The target is a DUF3806 domain-containing protein from Maricaulis sp.

Target sequence: MDHQSDQAGSDAGAEAGSIRDMNDADRAELDRLRAVLHDAAGLSNGNLPGWSDIDRIYAGVLEAGIDPEAPEPAMQVLESVSIGMGDLIVRDHGYDWVAVEADGEVLPAVAREQEEATAVIIPLEWISFHIDEGAEGTLEDLISGALAAMHGEE

Starting nanobody, numbered sequentially along the chain: EVQLVESGGGLVQPGGSLRLSCAASGRTYRIVLMGWFRQAPGQEREFVALIAGINDNTDYSDSAKGRFTISRDNAKNTVYLQMNSLKPEDTGVYFCAARRWFRSEFDYWGQGTQVTVSS

Predicted structure:
Amino acid sequence: MDHQSDQAGSDAGAEAGSIRDMNDADRAELDRLRAVLHDAAGLSNGNLPGWSDIDRIYAGVLEAGIDPEAPEPAMQVLESVSIGMGDLIVRDHGYDWVAVEADGEVLPAVAREQEEATAVIIPLEWISFHIDEGAEGTLEDLISGALAAMHGEE
Amino acid sequence: EVQLVESGGGLVQPGGSLRLSCAASGRTYRIVLMGWFRQAPGQEREFVALIAGINDNTDYSDSAKGRFTISRDNAKNTVYLQMNSLKPEDTGVYFCAARRWFRSEFDYWGQGTQVTVSS
Repeated sequence: MDHQSDQAGSDAGAEAGSIRDMNDADRAELDRLRAVLHDAAGLSNGNLPGWSDIDRIYAGVLEAGIDPEAPEPAMQVLESVSIGMGDLIVRDHGYDWVAVEADGEVLPAVAREQEEATAVIIPLEWISFHIDEGAEGTLEDLISGALAAMHGEE
Repeated sequence: EVQLVESGGGLVQPGGSLRLSCAASGRTYRIVLMGWFRQAPGQEREFVALIAGINDNTDYSDSAKGRFTISRDNAKNTVYLQMNSLKPEDTGVYFCAARRWFRSEFDYWGQGTQVTVSS
């Protein structure tokens, strides 16, 4: 699969999205969320959040939940965790950032070409799915296990 | 795309109970808040109850507190509103709504289900 190709007629499936390169607006949004994550992690400068920072913040959001009356602070923190996780997947597992267009919206995603297909992870949807399934453990452990199963790597 | 389908509305006498359901289908894993709004004839749509993902934290309007309970079944992507001690002023069309991650507003709405509380 070529992630640069136009998929005319790719709107056949209700759940299908199309993959495209990120544009400047997409990158600006990633940078905004990286700043949110950096502040939440308590980092002073230069240091990128690592898995331990990501998982500490994630655990804190799970414990506190989201206040439906004032949801934006917690939403932004978890959204920022998803971008931080994506950055670490890019760094550690050879993925690249892409945009997935679905339902008239743009979703930040990470993708890696395989010989027979493109592997795509939408970090926030992946996290939300695992929360809904009651998955236990750190994001680092969960994603490492998922990637090993997906790619046959240990 | 997400679709929201309400059910459970009907006619009930004052003091009665109804349970509304909202089934979500489609790309539901982006939903962060779900809940219920209602609209009486000639009135603006008003907040009734919300439930958030993660810990199922809830919020209720003043008129709903103590009488209504919102709950969620994650396995079925369904939110419920248990309405007890119904009053004529609860009459209206009840809409299910959902707000997605990365959004500032509720952006999915059901078609609504009629609730009528009348003697």

All structures and binding effects here are model predictions, and experiments might show otherwise.

In round 1, what does Arg99Asn + Phe102Ile do to the starting nanobody?

Result: The pair is expected to reduce affinity greatly and is dropped. In the binder's CDR3, Arg99 forms a salt bridge with target Glu72, while Phe102 nestles against target Leu33, Glu79, Pro108 and Leu124 and makes a backbone hydrogen bond to Glu79. Neutral Asn99 loses the bridge, and the smaller Ile102 only grazes the surface. Either loss could be responsible.

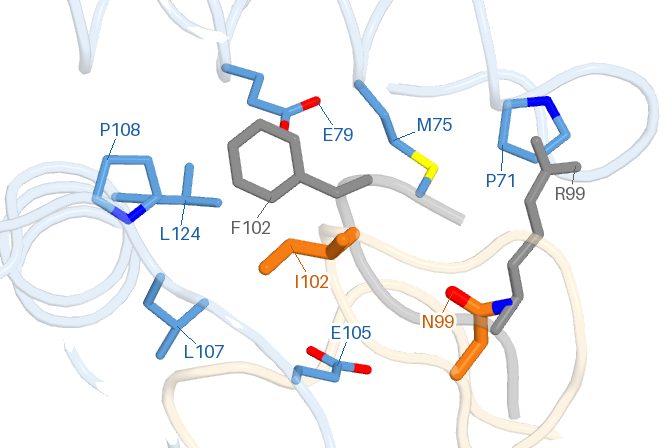
Arg99Asn + Phe102Ile near target Met75, Glu79 and Leu124, with old side chains gray, new ones orange and target residues blue. Each close-up shows one of several predicted models, with close polar atoms joined by dashes; the text counts only contacts that most of the models share.

How does Gly26Lys + Leu50Arg + Asn55Asp fare in round 2?

Result: Affinity is expected to fall sharply, so the starting design stays. The variant cannot be placed reliably on the target. Beforehand, CDR1's Gly26 has no lasting contact, CDR2's Leu50 rests on target Pro68, and its Asn55 hydrogen-bonds to the backbone of target Leu62 and Glu63. Aspartate cannot donate hydrogen bonds as asparagine does, which may contribute.

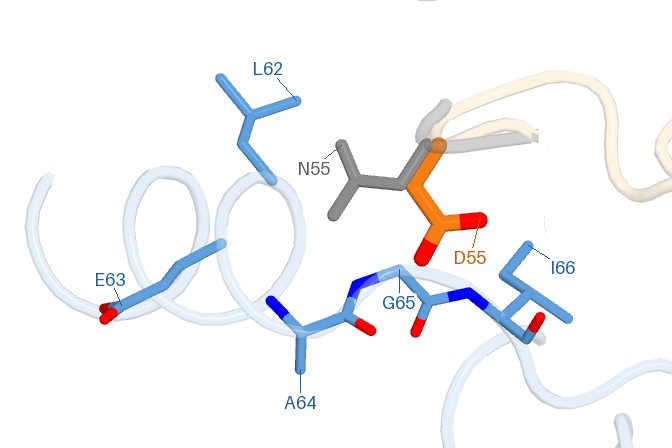
Asn55Asp, laid onto the earlier design's pose, beside target Leu62, Glu63 and Gly65.

What comes of Arg30Ser + Ile54Val in round 3?

Result: These swaps are expected to enhance affinity, and both are carried forward. In CDR1, Ser30 gives up arginine's packing against target Leu107 and Glu125. In CDR2, Val54 still fits against target Leu62, Gly65 and Ile66 but no longer reaches Ile131. The binder's framework Arg72 gains a salt bridge with target Asp132, so the smaller side chains may let the nanobody settle more favorably.

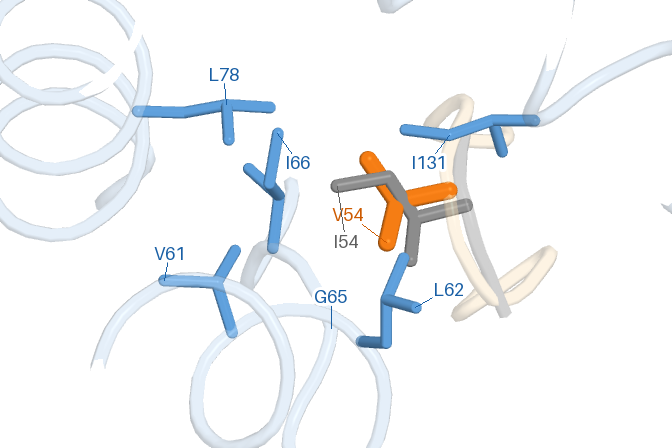
Ile54Val among target Leu62, Gly65, Ile66 and Ile131.

Round 4 tries Asp59Gly + Arg99Tyr + Arg100Trp. What follows?

Result: A large reduction in affinity is expected, and the swaps are discarded. CDR3 loses its salt bridges to target Glu72 and Glu105, although Tyr99 hydrogen-bonds to the former and Trp100 lies against the latter. In CDR2, Gly59 removes a negative charge near target Glu69 but also loses packing on Pro68. Aromatic rings seem poor substitutes for positive charges facing these glutamates.

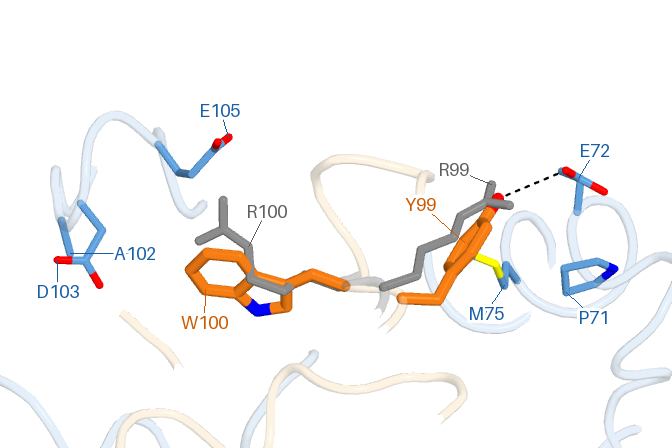
Arg99Tyr + Arg100Trp near target Glu72, Met75, Asp103 and Glu105.

What is the effect of Leu50Trp + Ala52Met + Trp101Gly in round 5?

Result: The set is expected to reduce affinity severely and is not kept. No dependable binding arrangement emerges. The binder's Trp101 ordinarily spans target Ile66, Met75, Leu78, Glu79 and Leu124, a largely hydrophobic patch that glycine cannot cover. The bulkier CDR2 residues at 50 and 52 may also crowd target Pro68 and Ile66.

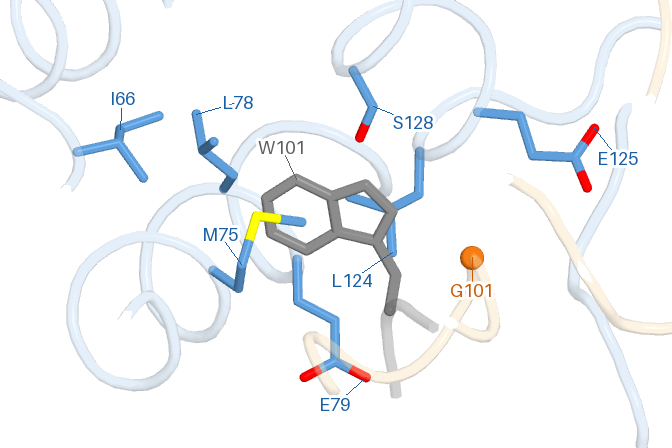
Trp101Gly facing target Ile66, Met75, Leu78 and Leu124.

Where does Ser30Glu + Val54Met lead in round 6?

Result: Expected affinity drops steeply, leaving round 3's as the best design so far. The binder's Glu30 brings a negative charge close to target Glu125, which serine only brushed. Its Met54 reaches further than valine, adding target Val61 and Ile131, yet hydrogen bonds to target Leu62, Asp103 and Ser128 disappear elsewhere. Charge repulsion, a disturbed fit or both may outweigh the added packing.

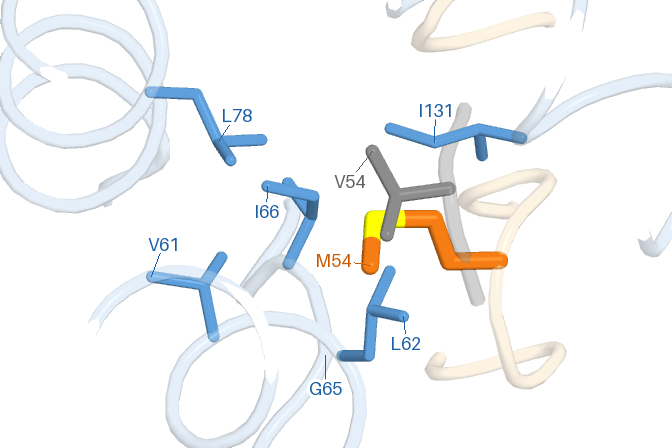
Val54Met beside target Val61, Leu62, Ile66 and Ile131.

How does the design respond to Leu33Phe + Ala52Tyr + Thr58Leu in round 7?

Result: This combination is expected to reduce affinity greatly and is set aside. Before the swaps, binder Leu33 sits against target Pro68 and Pro71, binder Ala52 against target Ile66, and binder Thr58 at the edge of the interface. The variant's placement is too uncertain to give new contacts, but there may be no room for aromatic rings so close to this target loop.

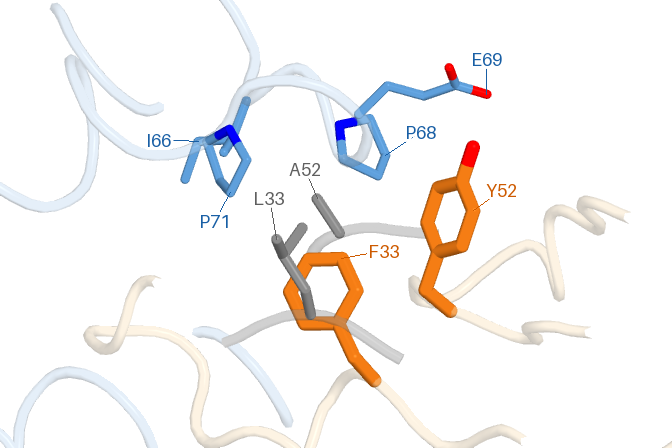
Leu33Phe + Ala52Tyr next to target Ile66, Pro68 and Pro71.

In round 8, what happens with Ile31Val + Leu50Gly + Tyr108Trp?

Result: Reduced affinity is expected, so none is retained. The binder's Val31 skims target Ser128 just as isoleucine does, and CDR3's Trp108 gains packing on target Asp103. In CDR2, Gly50 loses most of leucine's contact with target Pro68. Glycine's flexibility might loosen that part of the binder, though the contacts do not single out a cause.

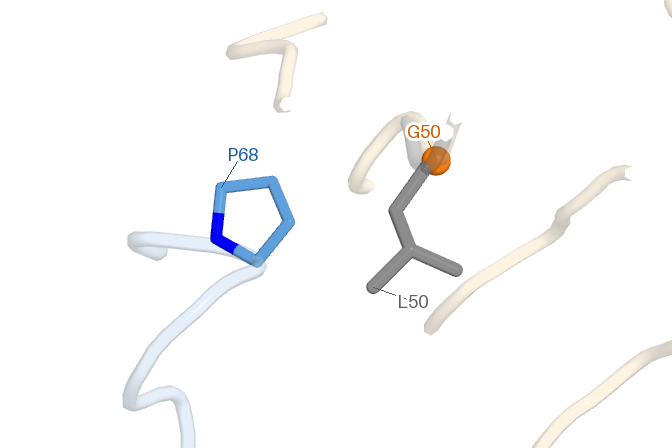
Leu50Gly opposite target Pro68.

What does round 9's Val32Ile + Phe102Tyr bring?

Result: The pair is expected to reduce affinity and is left behind. Both residues keep their contacts and extend them, CDR1's Ile32 to target Ile66 and CDR3's Tyr102 to target Leu107. However, binder Trp101 parts from target Ile66, and binder Arg72 loses its bridge to target Asp132. Ile32 may compete with Trp101 for space, but neither swap is tested alone.

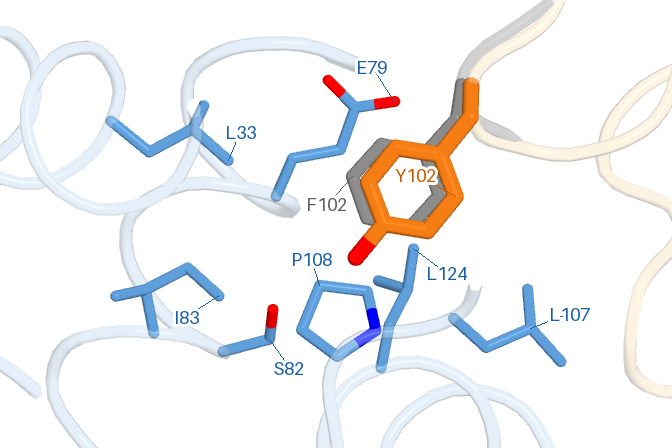
Phe102Tyr among target Glu79, Leu107, Pro108 and Leu124.

Round 10 introduces Arg27Lys + Ile31Leu + Val54Thr. How does it compare?

Result: Affinity is expected to be lower, and the round 3 design stands. In CDR1, Lys27 fails to keep arginine's salt bridge with target Glu125, and Leu31 drifts from target Ser128. In CDR2, polar Thr54 hydrogen-bonds to the backbone of target Ile66 but leaves Leu62 and Gly65, a spot that probably prefers a nonpolar group. The whole binder also shifts, blurring each swap's share.

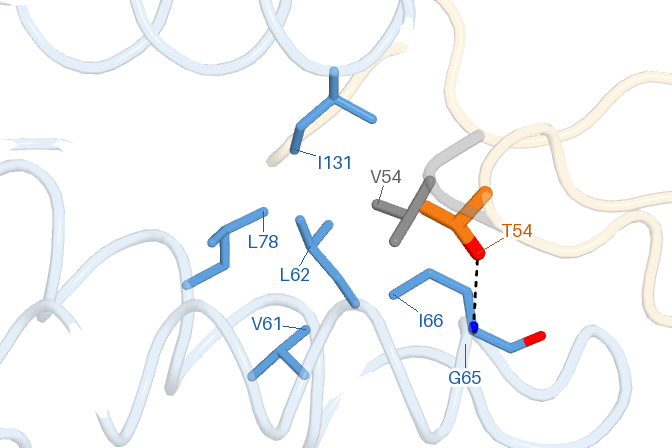
Val54Thr near target Leu62, Gly65 and Ile66.

What does Tyr29Pro + Leu50Ala + Tyr108Arg do in round 11?

Result: The trio is expected to enhance affinity, making this the best design so far. CDR1's Pro29 preserves tyrosine's packing on target Glu125 and Phe129 and the backbone hydrogen bond to Ser128. Binder Ala50 largely lets go of target Pro68, so that contact appears dispensable, while binder Asp59 gains packing on target Glu69. CDR3's Arg108, like the tyrosine before it, only skirts target Asp103. The contacts do not clearly explain the gain; proline may stiffen CDR1, and added positive charge may suit this acidic target.

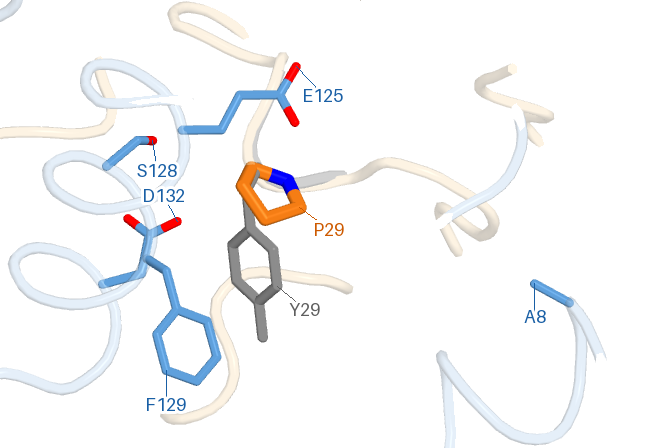
Tyr29Pro beside target Glu125, Ser128 and Phe129.

How does Gly53Ile + Asn57Lys + Arg99Gln turn out in round 12?

Result: Expected affinity is essentially unchanged, and the swaps are not adopted. In CDR2, Ile53 stays peripheral, while Lys57 keeps the hydrogen bond to target Ala64's backbone but loses the one to Ile66. CDR3's Gln99 gives up the bridge to target Glu72. New contacts, from binder Val54 to target Ile131 and from binder Trp101 to target Ser128, may offset the losses.

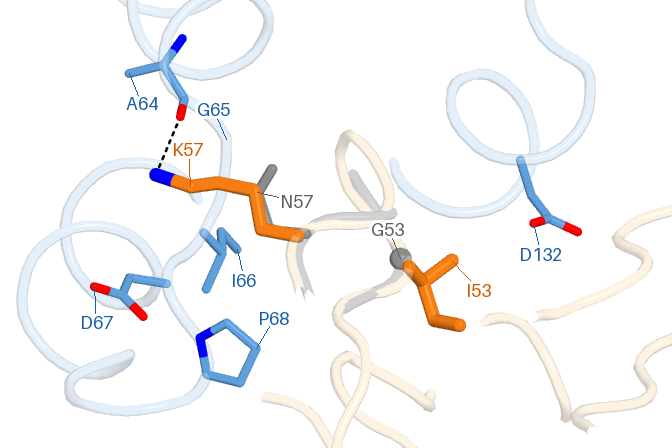
Gly53Ile + Asn57Lys with target Ala64, Gly65, Ile66 and Asp132.

What follows from Asn55Phe + Asn57Tyr + Arg103Trp in round 13?

Result: These swaps are expected to reduce affinity sharply and are rejected. The variant finds no convincing position on the target. The CDR2 asparagines they replace hydrogen-bond to the target backbone between Leu62 and Ile66, and CDR3's Arg103 pairs with target Glu105. Large rings probably cannot reproduce such close polar interactions.

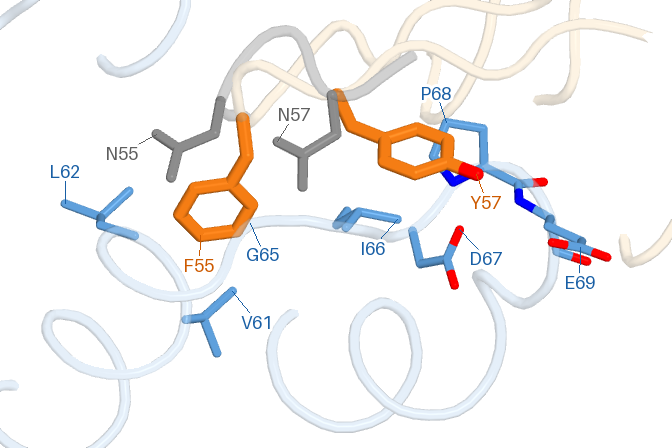
Asn55Phe + Asn57Tyr, laid onto the earlier design's pose, near target Leu62, Gly65, Ile66 and Pro68.

In round 14, how does Ile51Ser + Arg99Asn fare?

Result: Much weaker affinity is expected, so the round 11 design remains. Binder Asn99 holds neither the bridge to target Glu72 nor the packing on Met75, and binder Arg72 separates from target Asp132. CDR2 position 51 hardly meets the target with either side chain, so any cost of serine may lie within the nanobody's own fold.

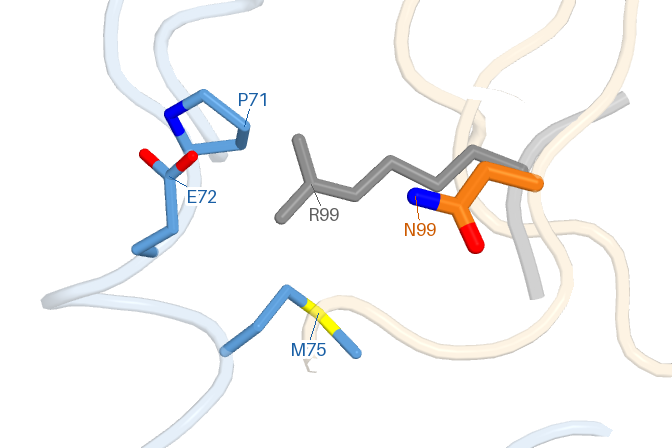
Arg99Asn opposite target Pro71, Glu72 and Met75.

What comes of Gly26Tyr + Arg99His in round 15?

Result: The pair is expected to reduce affinity heavily and goes no further. CDR1 position 26 makes no persistent contact before or after, which points toward CDR3. There, His99 still leans on target Met75 but, being shorter and mostly uncharged, forms no bridge with Glu72. That loss is a plausible cause, although round 12 suggests it can be absorbed in some combinations.

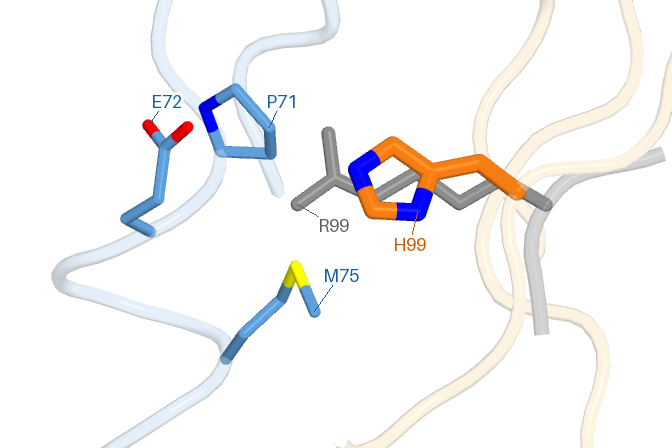
Arg99His beside target Pro71, Glu72 and Met75.

Round 16 tries Gly53Ser + Asn57Arg + Phe102Tyr. What happens?

Result: Enhanced affinity is expected, and all three swaps join the best design so far. CDR2's Arg57 trades a hydrogen bond to target Ile66 for a salt bridge with Asp67, while Ser53 remains at the fringe of the interface. CDR3's Tyr102 again adds target Leu107. Elsewhere, binder Arg27 gains a bridge to target Glu105, and binder Val54 gains a backbone hydrogen bond with target Ile66 and packing on Ile131. Since Phe102Tyr also features in round 9's setback, Arg57 is an appealing explanation, but no variant isolates it.

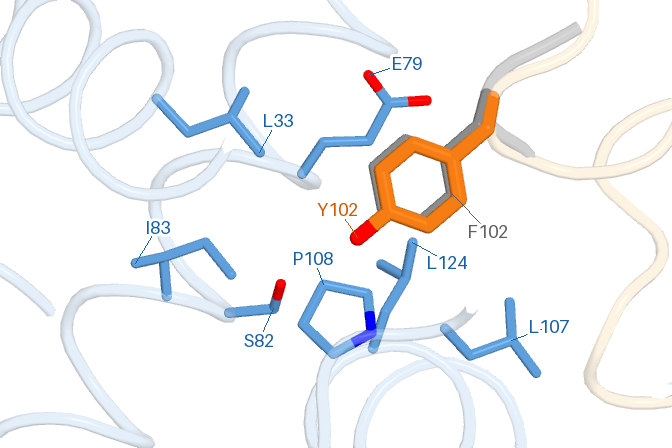
Phe102Tyr against target Glu79, Leu107, Pro108 and Leu124.

What is the effect of Arg27Phe + Ser53Thr + Arg99Gln in round 17?

Result: The set is expected to reduce affinity and is not carried forward. CDR1's Phe27 lies against target Gly13 and Glu125 but forfeits arginine's bridges to Asp103, Glu105 and Glu125. Binder Gln99 loses the bridge to target Glu72, and binder Thr53 is as marginal as serine. Removing positive charges from an interface this acidic is the likeliest cause.

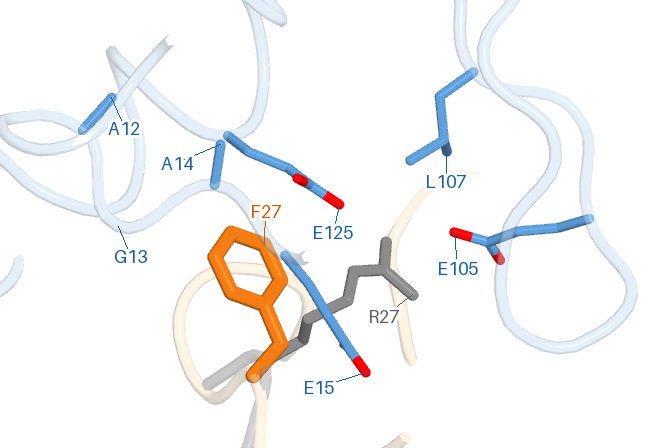
Arg27Phe near target Gly13, Glu105 and Glu125.

Which design is best overall?

It is the one from round 16, which carries Tyr29Pro + Arg30Ser + Leu50Ala + Gly53Ser + Ile54Val + Asn57Arg + Phe102Tyr + Tyr108Arg. Together these swaps are expected to enhance affinity greatly over the start, and the interface is predicted with confidence.

Final sequence: EVQLVESGGGLVQPGGSLRLSCAASGRTPSIVLMGWFRQAPGQEREFVAAIASVNDRTDYSDSAKGRFTISRDNAKNTVYLQMNSLKPEDTGVYFCAARRWYRSEFDRWGQGTQVTVSS

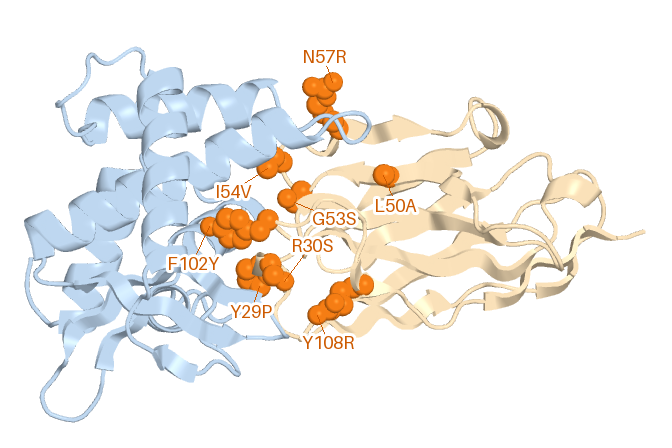
The whole final complex, with the target pale blue, the binder pale orange and side chains that differ from the start as orange spheres.

What does this target want from a binder?

The predictions favor a hydrophobic center surrounded by positive charge. In CDR3, Trp101 covers the patch around target Met75, Leu78 and Leu124, with an aromatic residue beside it at 102. Binder arginines meet the target's acids: 27 with Asp103, Glu105 and Glu125, 57 with Asp67, 72 with Asp132, 99 with Glu72, and 100 with Glu105.

Along the target stretch from Leu62 to Pro68, the predictions favor modest binder side chains: leucine at 33, alanine at 50 and 52, valine at 54 and a hydrogen-bonding asparagine at 55. Near target Glu125, they favor proline at binder position 29 and serine at 30.

They disfavor designs with bulky residues at binder positions 33, 50, 52 or 55, acids at 30 or 55, or glycine at 101, and usually those that remove salt-bridging arginines. Because every swap comes with others, these preferences are firmer for the combinations than for any single position.